User: The target is a DUF559 domain-containing protein, or possibly one domain of it: MTGTTRKRPRAPSPLEERFARDLRAVRVAVPEREYLFAAPRRWRFDFAWPHARVAVEIEGGVWTEGRHTRGAGFVADTEKYNAAAIAGWRVLRFTEKAVRDGTAIATIEQLLGAPPYNPGII

The starting minibinder is: MLKLSDEVEVNPLLNKDRKAVAVEIVFMPKNGLFSIIFGIKPNMTPEELAEALKEAGIPVKVKEEDLEKSKKTGVLPLTVEKQ

Modelled complex:
């Protein structure tokens, strides 16, 4: 009865569950959740659309004057995000404000409805 | 960090050799609504970066005066057009 694609269940974040509900309401393609993109590394995206190489990370903290990208945790995240970028992903990081005010869902709706991104240009 | 405007910051993401292979664009950085991270080619010119950002869905433009100043400073601010 146990799933084979998940290693360790975590309690879902309320903010992640809010975003998941928003996605269903606008009827975009169903994302993969907790998507492993770089096996054997254990890097995951909170939400992923692999066909479009679009990923979403829901950020629980408050962002102030760029410090969200400069702490010790950012150094570890940089390796992950560089690997994602090299593999052709566009990774969006949304704050709680962006989820709650509709910015996150509107952005994803627009990206998934746009013409395919051509990574060969970049 | 490269500041494009009061509401947009550009953060090159460095690998262990301190080379930028990706960039993060942060929209409304004082309150931080969201960011997008994507890969860049090494040695990209400012014009190539602006075009790549437009192709990625980030509407930017290069102002002629900033382009000229960038020849001396090595830094080219890009202006993000808001919806």

Where does it sit?

Model: Binder residues 33 to 37 form a strand that pairs with the target's V91, R93 and T95, while their side chains reach nearby residues such as Y81, L92, F94 and T103. Other binder strands meet the target's W63, H68 and N82. All structures and binding effects here are computed, not measured.

User: With that design as the baseline, what does L33→A do? L33 hydrogen-bonds to target T95 through its backbone and rests against K97 and A98.

Model: The mutation is predicted to be roughly neutral, and it is not kept. Alanine preserves the T95 bonds and touches target W63 instead of K97 and A98, so those leucine contacts seem dispensable.

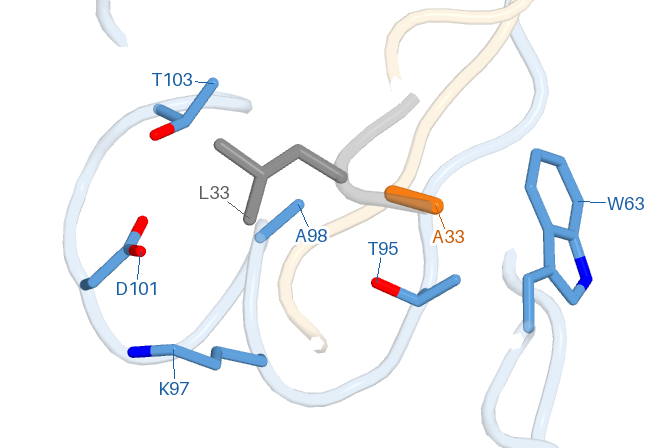
L33→A near target W63, T95, K97 and A98, with the old side chain gray, the new one orange and target residues blue. Here and below, any dashes link polar atoms that lie close in one sampled model; the text goes by what most predictions agree on, which may be fewer bonds.

User: And E24→F? E24 forms a salt bridge with target R93.

Model: Predicted binding is much weaker, with no reliable pose. Phenylalanine removes the charge pairing and adds a bulky ring, and either could be responsible.

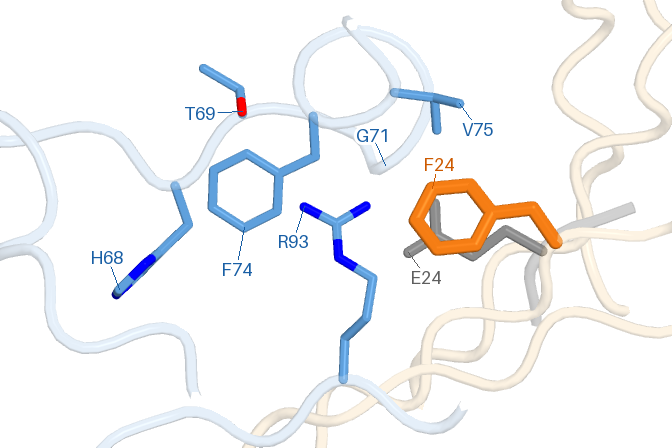
E24→F beside target H68, F74 and R93.

User: A22 only grazes target N82 and A85. What about A22→E?

Model: Predicted affinity falls sharply, and the binder cannot be placed with confidence. There may be too little room for a long, charged side chain.

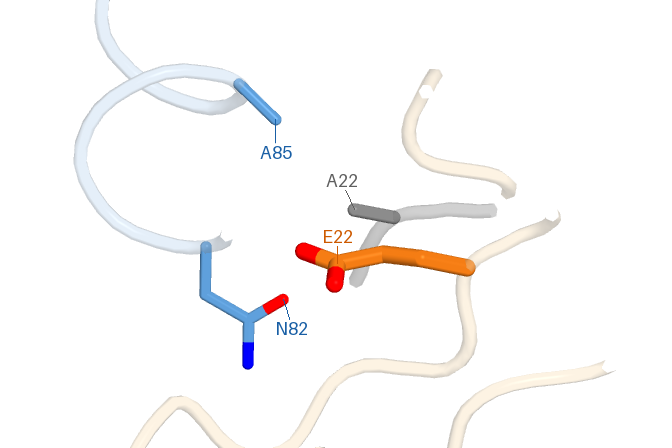
A22→E, laid onto the baseline pose, with target N82 and A85.

User: F34 lies against target F94 and T103. How does F34→Q fare?

Model: It is predicted to impair binding severely, leaving the pose uncertain. A polar amide is probably a poor partner for the nonpolar ring of F94.

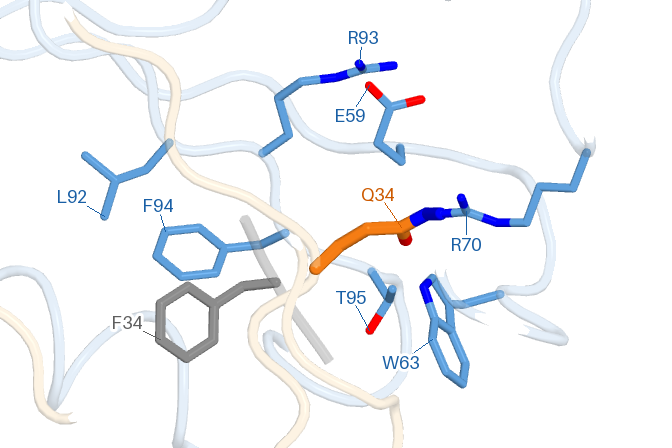
F34→Q among target W63, L92, R93 and F94.

User: What about E7→Y, in a loop with no stable target contact?

Model: Predicted binding is much stronger, and this mutant becomes the baseline. Y7 has no lasting contact either, but the pose shifts. Binder L13 now meets target T78, F34 reaches T107, and L33 trades K97 and A98 for W63. The effect appears indirect, and the contacts do not reveal why tyrosine causes it.

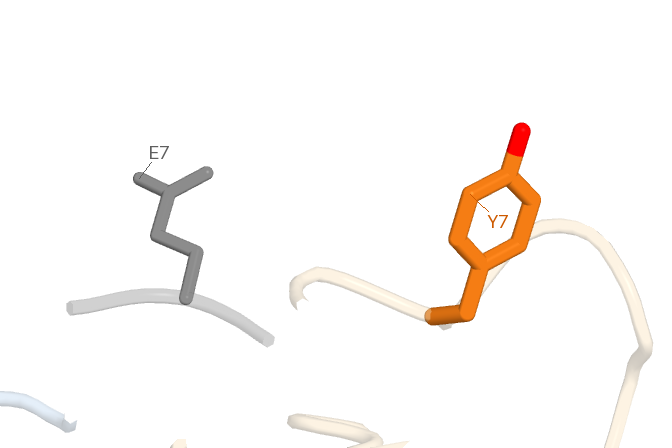
E7→Y, with the old binder laid onto the new pose and no target residue close enough to draw.

User: S35 pairs backbone to backbone with target R93. What happens with S35→I?

Model: The modelled interaction gets far weaker, and no dependable pose emerges. Isoleucine has the same backbone groups, so its branched bulk may be crowding the paired strands.

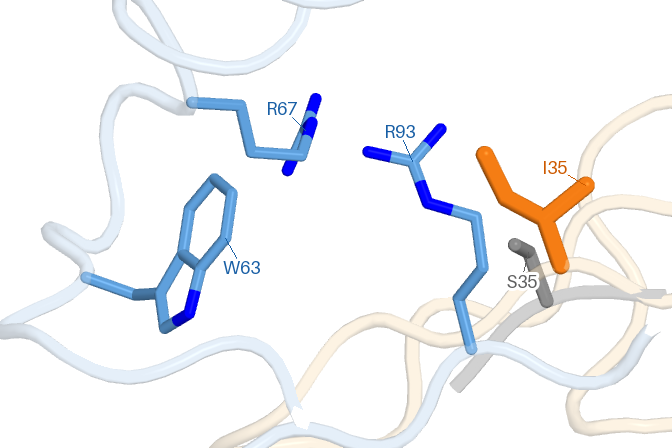
S35→I near target W63, R67 and R93.

User: L33 now touches target W63 and still bonds to T95. What of L33→E?

Model: Predicted affinity falls. Glutamate keeps those same contacts, so they do not explain the drop, though a charge beside tryptophan's ring may be costly.

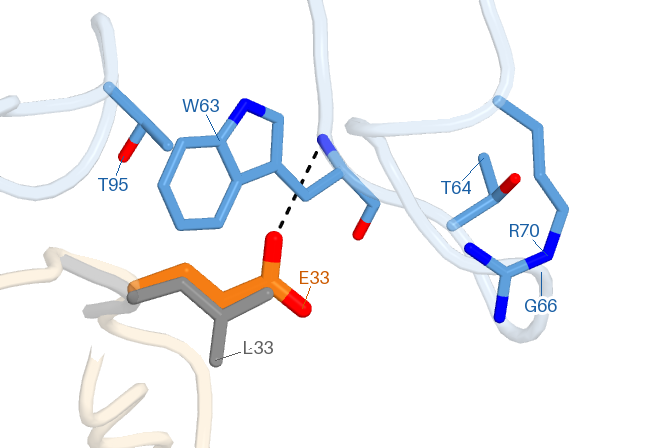
L33→E with target W63, R70 and T95.

User: How about I37→L together with T73→L? I37 contacts target Y81 and R93 and pairs with the V91 backbone, while T73 touches target V75.

Model: The pair is predicted to be strongly deleterious, with no trustworthy pose. Both replace a beta-branched side chain and could disturb the local fit, but neither can be singled out.

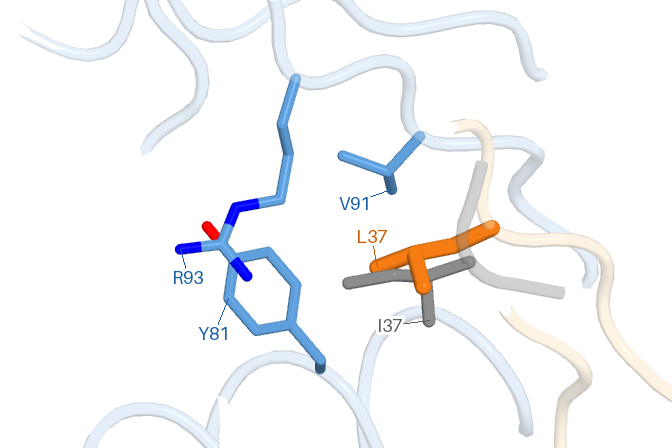
I37→L beside target Y81, V91 and R93.

User: The backbone of L2 hydrogen-bonds to target Q110. What does L2→I do?

Model: Predicted binding is weaker. I2 holds no consistent target contact, perhaps because branching close to the backbone changes how the chain's end lies.

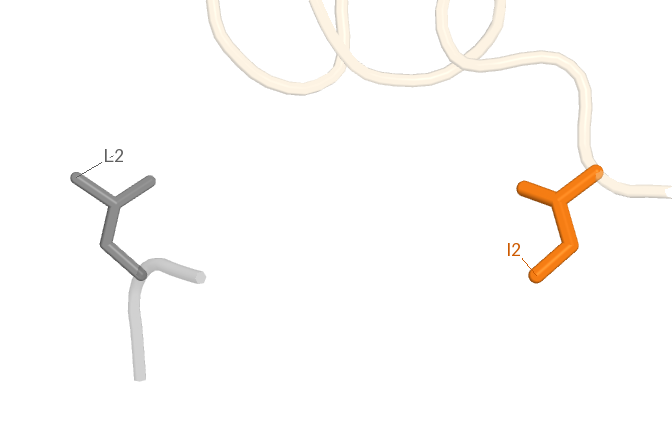
L2→I, with the old binder laid onto the new pose and no target residue within drawing range.

User: And L14→W with A22→L? L14 makes a backbone hydrogen bond to target N82, and A22 brushes N82 and A85.

Model: Predicted affinity drops steeply, and the placement becomes unreliable. Both add bulk near the same target helix. Crowding would agree with A22→E, although the two mutations are not separated here.

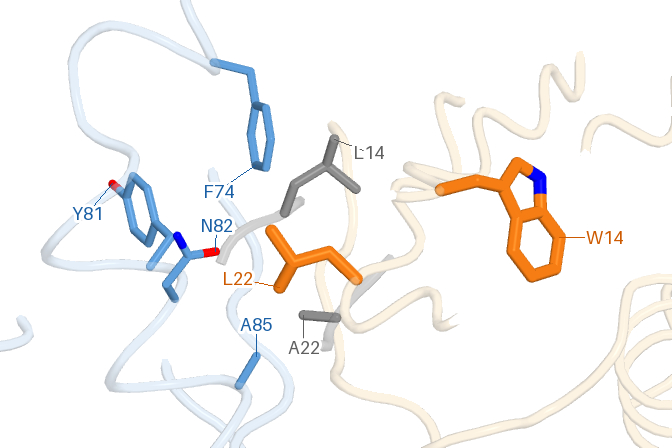
L14→W and A22→L near target F74, Y81, N82 and A85.

User: What about L33→M, at the leucine contacting target W63 and T95?

Model: This is predicted to impair binding, although methionine retains those contacts and binder G32 gains a backbone hydrogen bond to target D101. Methionine is uncharged, so its shared feature with glutamate, a long flexible chain, may be the drawback.

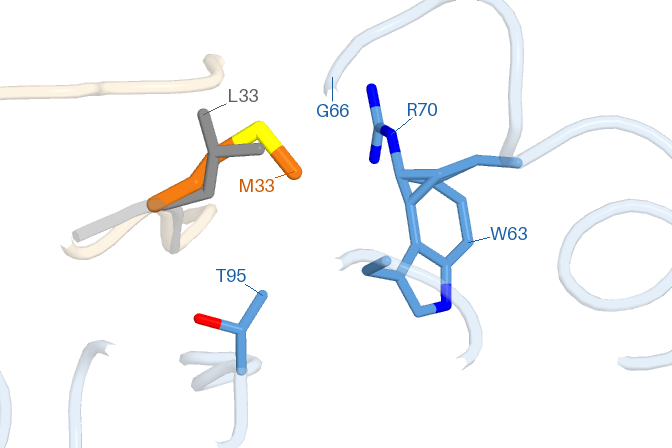
L33→M with target W63, R70 and T95.

User: V26 makes only glancing contact with target W63 in the baseline. How does V26→E do?

Model: The modelled interaction gets much weaker, without a convincing pose. So light a contact hardly explains that. Valine favors strands and may be supporting the binder's own fold.

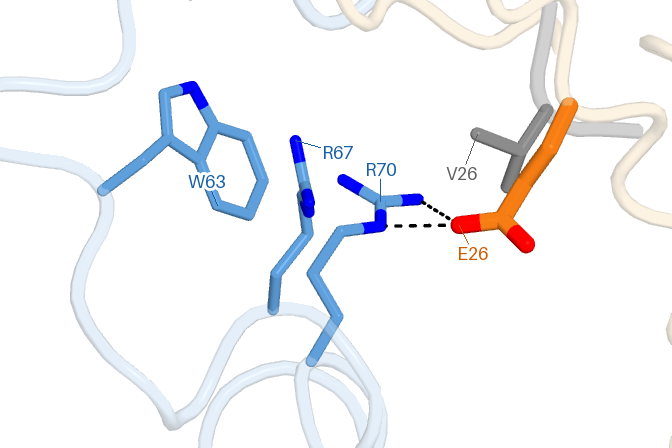
V26→E near target W63, R67 and R70.

User: Suppose V26→S comes with V75→E. Besides V26 skimming target W63, binder V75 leans on target T78.

Model: Predicted binding is far weaker, and the pose is in doubt. Both mutations make a nonpolar position polar, so either could contribute.

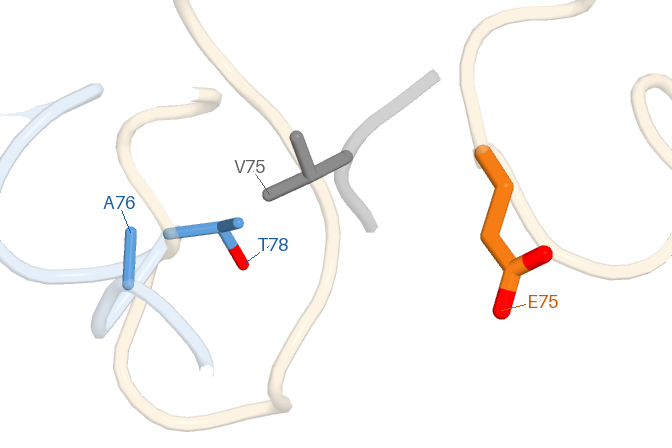
Binder V75→E, laid onto the baseline pose, with target A76 and T78.

User: What does L14→V do alone, given the backbone bond from L14 to target N82?

Model: It is predicted to be highly deleterious. That bond survives, but binder E9 loses its packing and salt bridge with target R67, and binder T73 leaves target V75. The shorter side chain may alter how the binder sits.

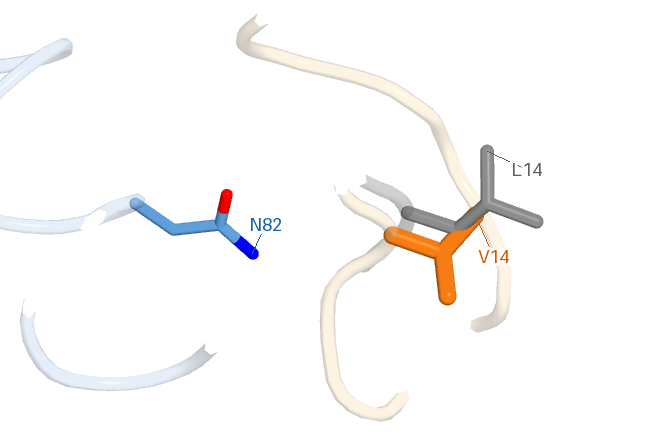
L14→V beside target N82.

User: And T73→G, at the threonine touching target V75?

Model: Predicted affinity falls a long way, with no well-defined pose. Glycine removes the contacting side chain and may also loosen the binder helix that carries it.

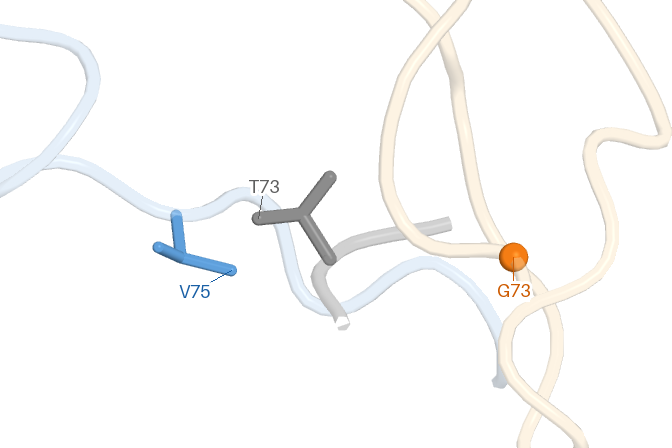
T73→G, laid onto the baseline pose, with target V75.

User: What about L14→N plus V26→P? L14 bonds to target N82, and V26 lightly touches W63.

Model: Together they are predicted to impair binding greatly, and no credible pose results. Proline can disrupt a strand and asparagine removes nonpolar bulk, but their shares are unknown.

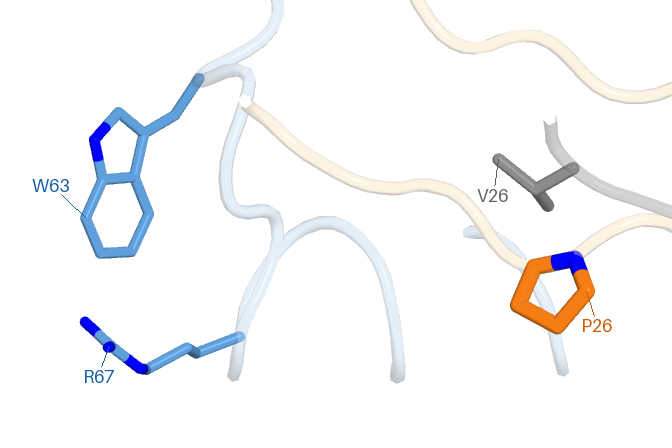
V26→P near target W63 and R67.

User: How does E24→N with F34→I fare? E24 has its salt bridge to target R93, and F34 contacts F94, T103 and T107.

Model: Predicted binding is stronger, and the mutant becomes the baseline. N24 has no persistent target contact, while I34 keeps F94 and T103. Binder L13 gains target N82, P29 gains T103 and K30 gains D101, whereas the E9 salt bridge to R67 and the L14 bond to N82 disappear.

Neither mutation can be credited alone. Still, the R93 salt bridge is dispensable here, which suggests that bulk contributed to the E24→F result. Isoleucine, unlike glutamine, keeps position 34 nonpolar.

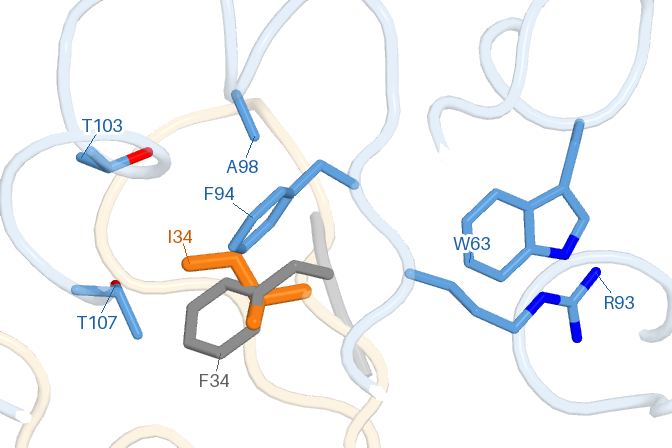
F34→I among target F94, A98, T103 and T107.

User: Which design is best overall?

Model: The one carrying E7→Y, E24→N and F34→I, with a confidently modelled interface and much stronger predicted binding than the start: MLKLSDYVEVNPLLNKDRKAVAVNIVFMPKNGLISIIFGIKPNMTPEELAEALKEAGIPVKVKEEDLEKSKKTGVLPLTVEKQ

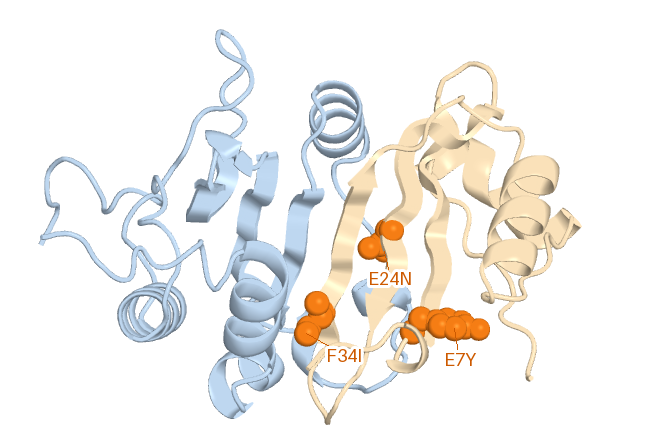
The final complex, with the target pale blue, the binder pale orange and side chains that differ from the start as orange spheres.

User: So what does this target want from a binder?

Model: The predictions favor a strand whose backbone at 33, 35 and 37 pairs with target T95, R93 and V91. Along it, they favor leucine at 33 (alanine is tolerated in the starting pose), a nonpolar residue at 34 against F94 and T103, and a small serine at 35. Isoleucines at 36 and 37 cover target L92 and Y81, though 36 is untested and 37 is changed only in a pair.

Around that strand, binder L13 and V21 meet target N82, P29 and K30 meet T103, and V8, V75 and P77 meet H68, F74 and R70, respectively. The predictions also favor tyrosine at 7, asparagine at 24 when paired with I34, and keeping L2, L14, A22, V26 and T73.

They disfavor added bulk at 22, 24 and 35, long flexible side chains at 33, polar replacements at 26 and 34, and glycine at 73.